# Substitutions in a nanobody against an Fe-S cluster protein

Target, an Fe-S cluster protein from a candidate bacterial phylum: MAILSADVYKEMILDLYKNPLHRGVLDPCDVWHRDGSMFCGDDITIFIRFGKGKIIEDISHSGHGCAISQAAVSLLTEHVKKKTKDDALHITNEQMVAMLGIPISPARMGCALLGLKALRGALEKET

Starting nanobody, numbered sequentially: EVQLVESGGGLVQAGGSLRLSCVASGITISNKRMAWYRQPPGNERDWVATILRDRTYYADSVKGRFTVSRDNAKNTLYLQMNSLEPEDTATYYCWDQSDNIWGQGTLVTVSS

Folding the sequences together gives this model.
């Protein structure tokens, strides 16, 4: 099991909060989905454009939230870009939390998983 | 087959420098989240550095002394280690966090 250091991953999380990856509205896109969190009041919209073979050719996110939810969705969108829809659907809650590299309290779990929930919602709309 | 192979470890005096390499085969690492970890003798693995796209992050204990980088043409991750201290003695591991693939490690020994 990987050894986690909360102090060091905090730097990455704050950097991704201030300078997110893949932030913006993707136009044109094939699907999009917006979701919100009862735990932190955040909301995230995921936009996806598919390529050949159901590859996630491009992906972006927009919305508002705390450092955890925003860093999580930056990491998630970077992770799934150029993967297949099926690969992206196989990402577990545990894997999403592991991407953050810090312990996530039960109170923050909804924030940590919000982007993944929005991603799953968007992927379910693909035809 | 997919593997990461570290090299460049060895014995060095305190204050010295080493450059570690991690050569990837069977995968391309240019767009991957990659990290260096180290395991001091008799201890758990500790995070050293991460590279995410063009962004780098470091453990406080190595910040200013170590530099992580990659060469996409050579499919290789590097760790430049300067101003080495005996406390840096460890087996250093390369990790492809995106695919959860670890290298076998390379031993660095820093003598006083």

All structures and effects on binding are computed predictions, not measurements.

## Design 1: Arg55→Thr, Tyr57→Phe, Tyr58→Arg, Ser98→Asp

In the parent, the best design so far, binder CDR2 residues Arg55 and Tyr57 form a salt bridge and a hydrogen bond, respectively, with target Asp15. Binder Tyr58 and Ser98 barely reach the target.

Predicted binding drops sharply, and the parent stays. The model cannot place the variant reliably. Losing both bonds to Asp15 is a plausible cause.

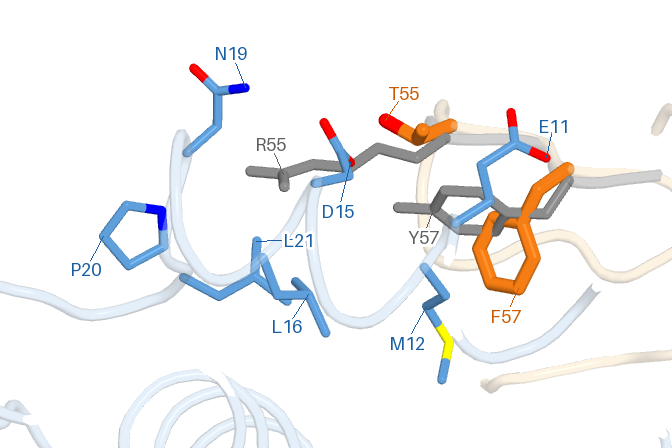
Tyr57→Phe and Arg55→Thr overlaid on the parent's pose, with old side chains gray, new ones orange and target residues, including Asp15 and Asn19, blue. These views use one predicted model apiece and draw its polar contacts as dashes; the text counts only contacts that most of the models share.

## Design 2: Leu52→Arg, Tyr57→Trp, Gln97→Lys, Asp99→Asn

Binder Leu52 rests against target Leu16 and Leu21, and binder Tyr57 against target Glu11, Met12 and Asp15. The two CDR3 residues make only glancing contact.

Computationally, this design binds far less well than the parent and is dropped. No dependable pose emerges. A charge among leucines or a larger ring at 57 could each be responsible.

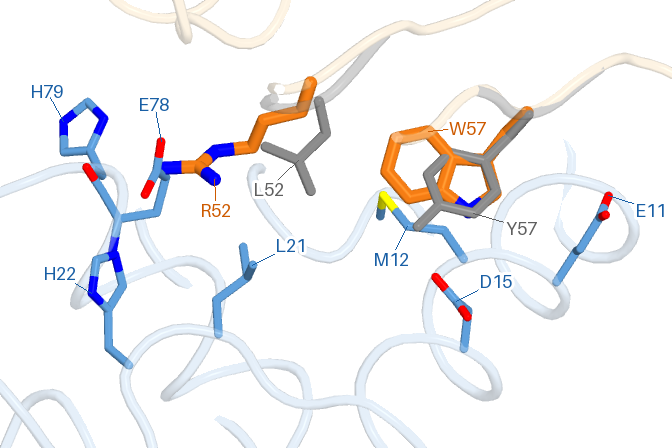
Tyr57→Trp and Leu52→Arg overlaid on the parent's pose near target Met12, Asp15 and Leu21.

## Design 3: Asn31→His

Asn31, in the binder's CDR1, grazes target Glu78.

The takeaway is that predicted binding holds about steady, so the parent stays. Histidine also only grazes Glu78, apparently too distant to add anything.

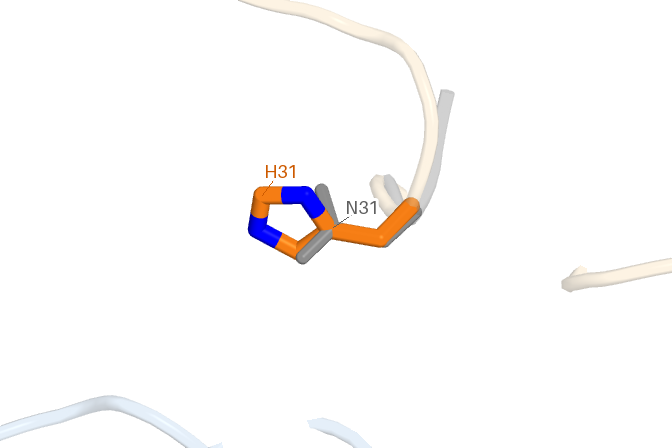
Asn31→His, with no target residue close enough to draw.

## Design 4: Asn31→His, Arg33→Ile, Tyr57→Lys, Ala59→Met

Binder Arg33 lies against target Met12 and hydrogen-bonds to the target's Met99 backbone. Binder Tyr57 bonds to target Asp15, while positions 31 and 59 are peripheral.

Predicted affinity worsens greatly, and the parent is kept. The pose is uncertain. Since His31 alone is neutral, suspicion falls on the others: isoleucine has no side-chain hydrogen-bond donor, and lysine has no ring.

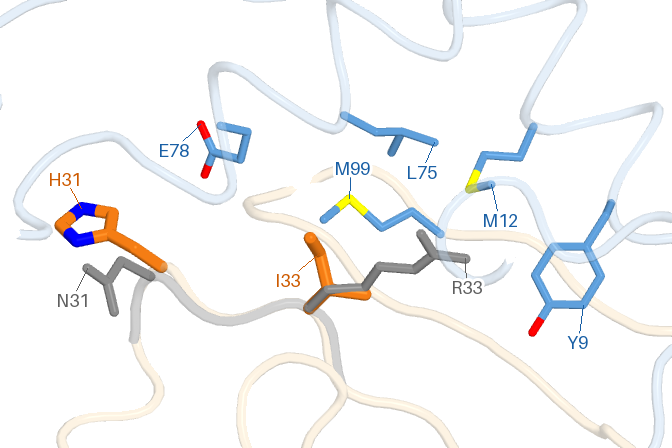
Arg33→Ile and Asn31→His overlaid on the parent's pose near target Met12, Glu78 and Met99.

## Design 5: Asn31→Pro, Leu52→Val, Arg53→Gln, Tyr57→Leu

Binder Arg53 forms a salt bridge with target Glu78, which binder Asn31 skims. Binder Leu52 and Tyr57 lie against the target helix bearing Asp15 and Leu16.

According to the structural model, binding decreases greatly, and nothing carries forward. With no trustworthy pose, blame is hard to assign, though Tyr57 is again among the residues replaced.

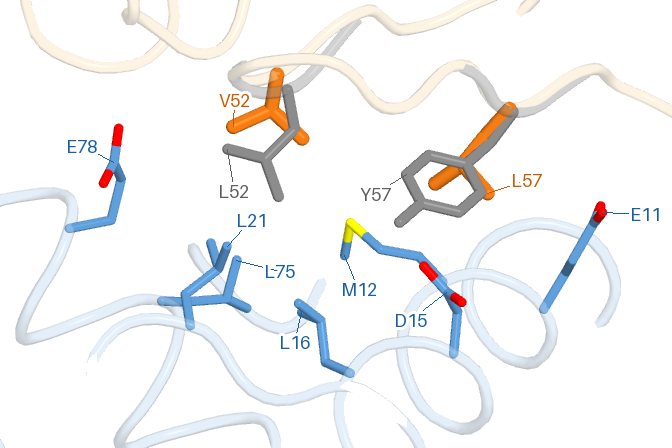
Tyr57→Leu and Leu52→Val overlaid on the parent's pose near target Met12, Asp15 and Leu16.

## Design 6: Arg33→Asn, Arg53→Ile, Tyr57→Lys, Ser98→Asn

Binder Arg33, Arg53 and Tyr57 make polar bonds to target Met99, Glu78 and Asp15, respectively. Binder Ser98 brushes target His79.

Expected binding falls steeply, so the parent stands. The model finds no convincing arrangement, perhaps because several polar anchors change together.

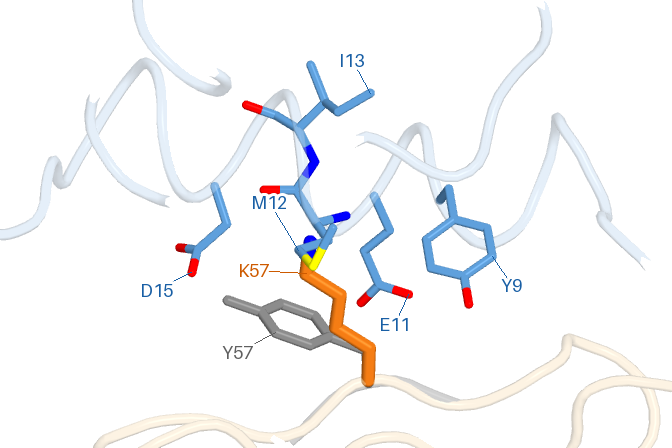
Tyr57→Lys overlaid on the parent's pose near target Glu11, Met12 and Asp15.

## Design 7: Gln97→Leu

Gln97, in the binder's CDR3, lightly touches target Tyr9, Ala98 and Met99.

Computationally, this design binds less well than the parent and is set aside. Leucine packs against target Tyr9, and binder Trp95 gains contact with target Leu4. These gains do not explain the decline; the site may prefer a polar amide.

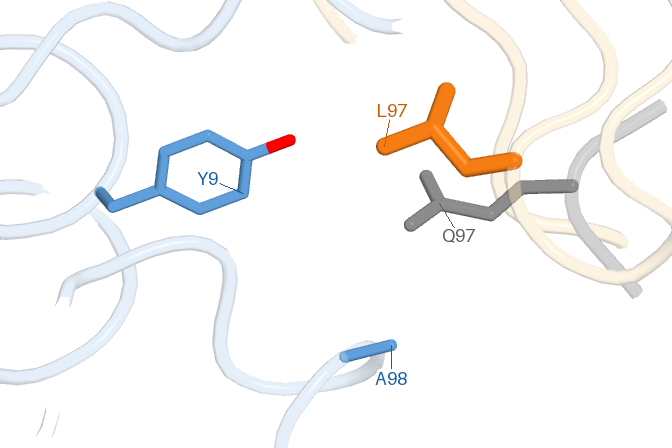
Gln97→Leu beside target Tyr9 and Ala98.

## Design 8: Arg33→Tyr, Tyr58→Arg, Ala59→Pro, Asp99→Gly

Binder Arg33 contacts target Met12 and the Met99 backbone. The other three residues sit at the fringe of the interface.

The upshot is little change in predicted binding, and the parent remains. Binder Tyr33 keeps the backbone hydrogen bond and nestles among target Met12, Leu75 and Met99, while Arg58, Pro59 and Gly99 contribute little or no contact. Position 33 evidently need not be charged.

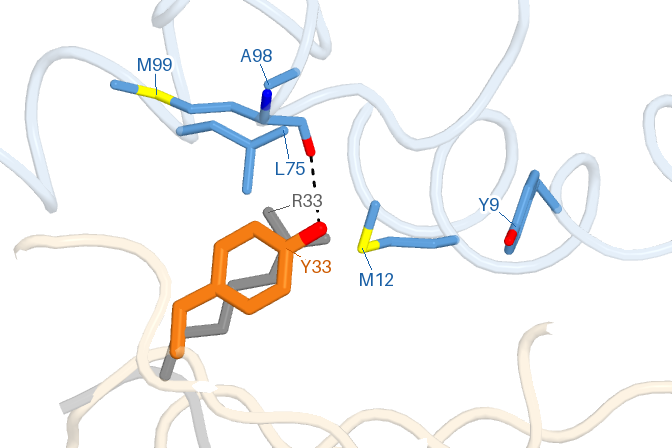
Arg33→Tyr among target Met12, Leu75 and Met99.

## Design 9: Arg55→Val

Besides pairing with target Asp15, binder Arg55 hydrogen-bonds to the target's Asn19 backbone and lies along its Asn19 and Leu21.

Modelled affinity worsens greatly, and Arg55 stays. This lone substitution leaves no reliable pose, probably because valine lacks the reach, charge and donors to link the target's helix and loop.

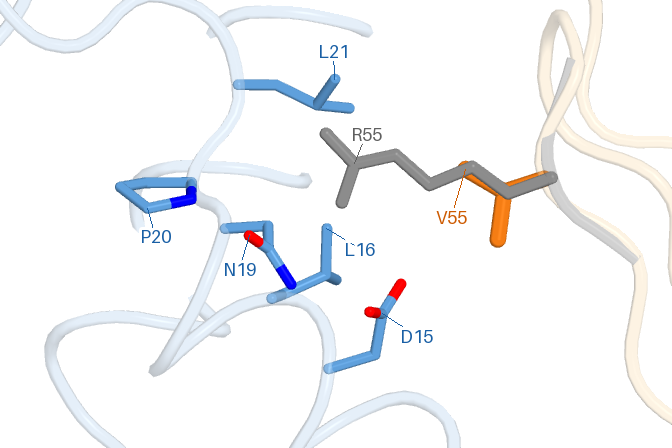
Arg55→Val overlaid on the parent's pose near target Asp15, Asn19 and Leu21.

## Design 10: Lys32→Gln, Arg33→Gln, Leu52→Val, Arg53→Ala

Binder Lys32 has no lasting contact, while Arg33 bonds to the target's Met99 backbone. Binder Leu52 touches target Leu16 and Leu21, and binder Arg53 pairs with target Glu78.

According to the structural model, binding increases, and this design becomes the parent. Binder Gln32 hydrogen-bonds to target Lys83, and Gln33 retains the Met99 bond. Binder Val52 now meets target Leu75, while Ala53 fits against target Leu21 and Glu78. Elsewhere, binder Asn31 and Gln97 gain hydrogen bonds to target Glu78 and Tyr9, respectively.

Smaller, uncharged side chains may let the loops settle closer to this lysine-rich edge of the target, though no single substitution can take the credit.

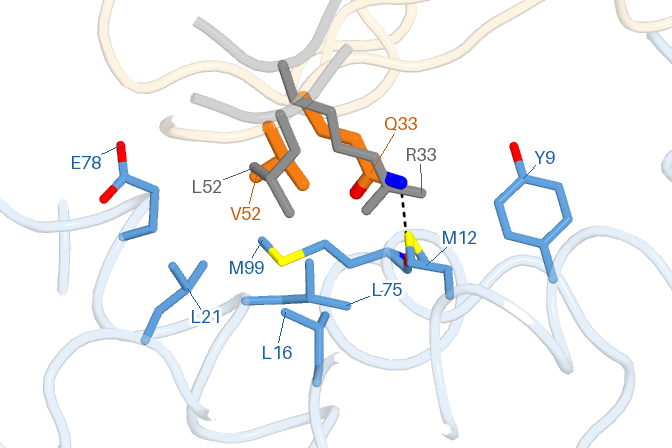
Arg33→Gln and Leu52→Val near target Met12, Leu75 and Met99.

## Design 11: Asn31→His

In this parent, binder Asn31 hydrogen-bonds to target Glu78.

Predicted binding goes up, and His31 carries forward. Histidine keeps the bond and lays its ring against target Glu78, Lys81 and Lys82. The same substitution is neutral in design 3, so its value probably depends on the neighboring changes bringing it within reach.

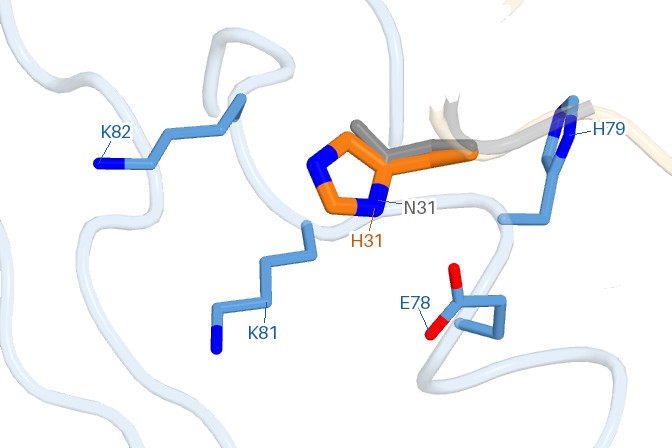
Asn31→His beside target Glu78, Lys81 and Lys82.

## Design 12: Ser30→Thr, Asp54→Arg, Trp95→Tyr, Ser98→Asp

All four binder residues touch the target only lightly: Ser30 at Glu78, Asp54 at Leu21, Trp95 at Tyr9, and Ser98 at His79 and Gln95.

Computationally, this design compares favorably with the parent and replaces it. Binder Tyr95 packs against target Ala2 and hydrogen-bonds to its backbone. Binder Asp98 bonds to target His79 and touches Met99, while its backbone and binder Asp99 both bond to target Gln95.

Binder Thr30 remains marginal and Arg54 makes no steady contact, so the new CDR3 bonds are the likelier source of the gain.

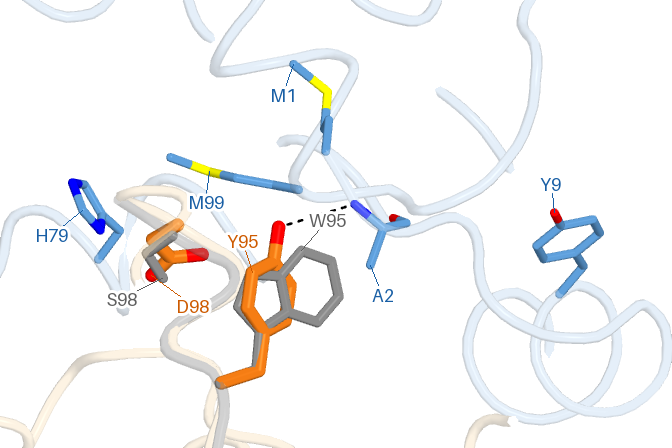
Ser98→Asp and Trp95→Tyr near target Ala2, His79 and Met99.

## Design 13: Arg55→Ser

Binder Arg55 still links target Asp15, Asn19 and Leu21.

The takeaway is that predicted binding deteriorates, so Arg55 is retained. Serine only brushes target Asp15 and Leu21. Together with the valine result, this suggests that a short side chain, polar or not, cannot replace arginine here.

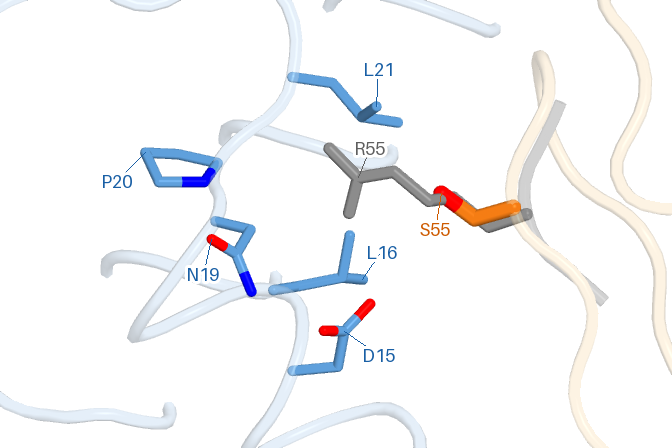
Arg55→Ser near target Asp15, Asn19 and Leu21.

## Design 14: Ala53→Ile

Binder Ala53 sits against target Leu21 and Glu78.

Predicted affinity worsens greatly, and alanine stays. Isoleucine touches the same residues, but binder Trp102 loses contact with target Ala2. The contacts do not fully explain so large a drop. Long, flexible arginine fits here in the starting design, so branching near the backbone may be the problem.

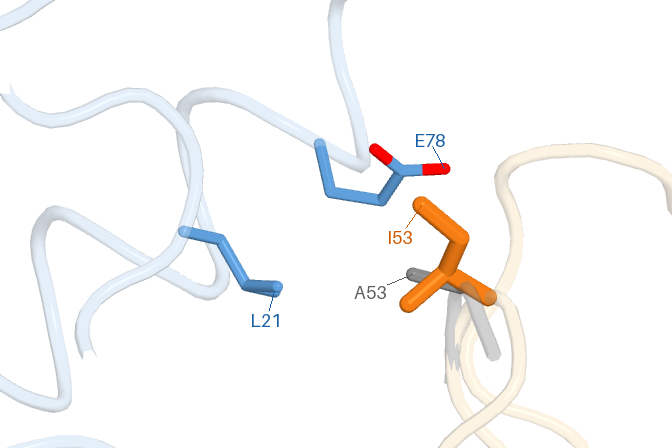
Ala53→Ile beside target Leu21 and Glu78.

## Design 15: Gln32→Ser, Arg55→Asn, Tyr57→Leu, Tyr95→Asn

Binder Gln32 bonds to target His79 and Lys83, binder Arg55 and Tyr57 to target Asp15, and binder Tyr95 to the target's Ala2 backbone.

According to the structural model, binding decreases sharply, and the parent is kept. No credible pose remains, probably because smaller side chains give up anchors across all three loops.

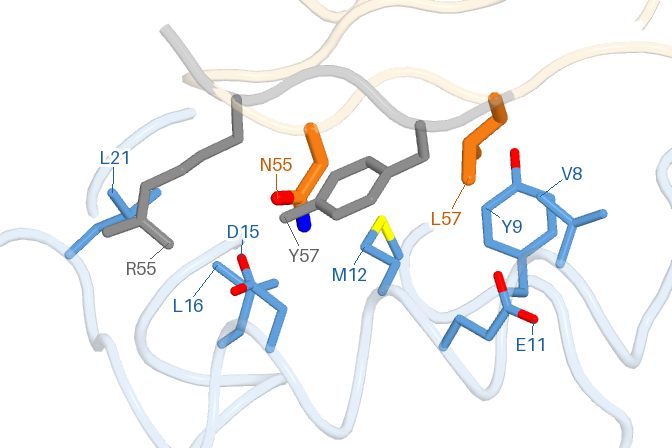
Arg55→Asn and Tyr57→Leu overlaid on the parent's pose near target Met12, Asp15 and Leu21.

## Design 16: Val52→Ile, Tyr57→His, Tyr95→Val, Asp98→Thr

Binder Val52 touches target Leu75. Binder Tyr57, Tyr95 and Asp98 hydrogen-bond to target Asp15, Ala2 and His79, respectively.

Expected binding goes down steeply, and the parent stands. Binder His57 preserves tyrosine's contacts, and Ile52 adds target Leu21 and Glu78. However, binder Val95 disengages and Thr98 loses its hydrogen bonds, while binder Gln97, Asp99 and Trp102 also lose contacts. The loosening of CDR3 is the likeliest cause.

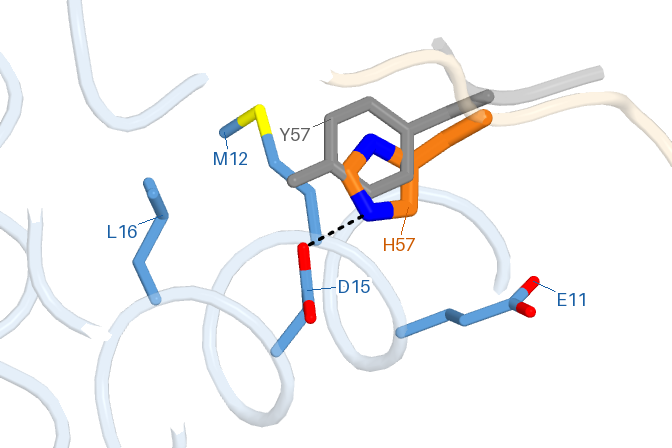
Tyr57→His beside target Glu11, Met12 and Asp15.

## The best design

Design 12 is the best overall, with a confidently modelled interface and far better predicted binding than the starting nanobody. It combines the substitutions of designs 10, 11 and 12.

Its sequence: EVQLVESGGGLVQAGGSLRLSCVASGITITHQQMAWYRQPPGNERDWVATIVARRTYYADSVKGRFTVSRDNAKNTLYLQMNSLEPEDTATYYCYDQDDNIWGQGTLVTVSS

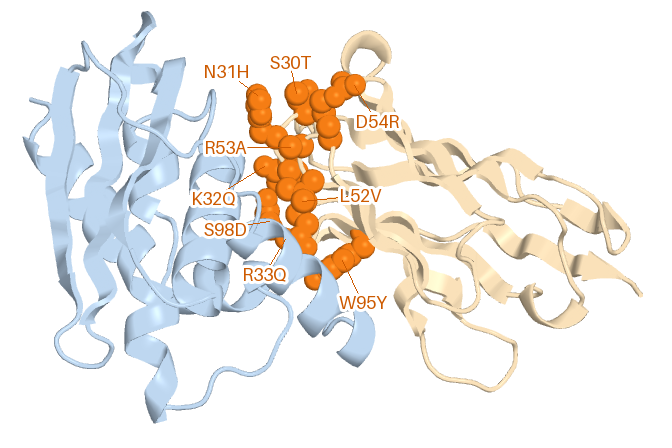
The final complex, with the target pale blue, the binder pale orange and side chains that differ from the start as orange spheres.

## What this target wants from a binder

The predictions favor a long, positive side chain at binder position 55, where arginine bridges target Asp15 and the Asn19 backbone. Beside it, they favor a hydrogen-bonding ring such as Tyr57 over target Glu11, Met12 and Asp15. Every design replacing Tyr57 fares far worse in the model, though none changes it alone. The binder's framework adds Trp47 against target Val8 and Lys63 paired with target Glu11.

Around target Leu21, Leu75 and Glu78, the model prefers the binder's compact Val52 and Ala53, combined with neutral donors at 32 and 33 that reach target Lys83 and the Met99 backbone. In that setting, binder His31 adds packing against target Glu78, Lys81 and Lys82.

In CDR3, the predictions favor hydrogen-bonding side chains: Tyr95 for the target's Ala2 backbone, Gln97 for its Ala98 backbone, Asp98 for its His79 and Asp99 for its Gln95. They argue against shortening Arg55, placing isoleucine at 53 or leucine at 97, and giving up CDR3's polar bonds for extra hydrophobic contact.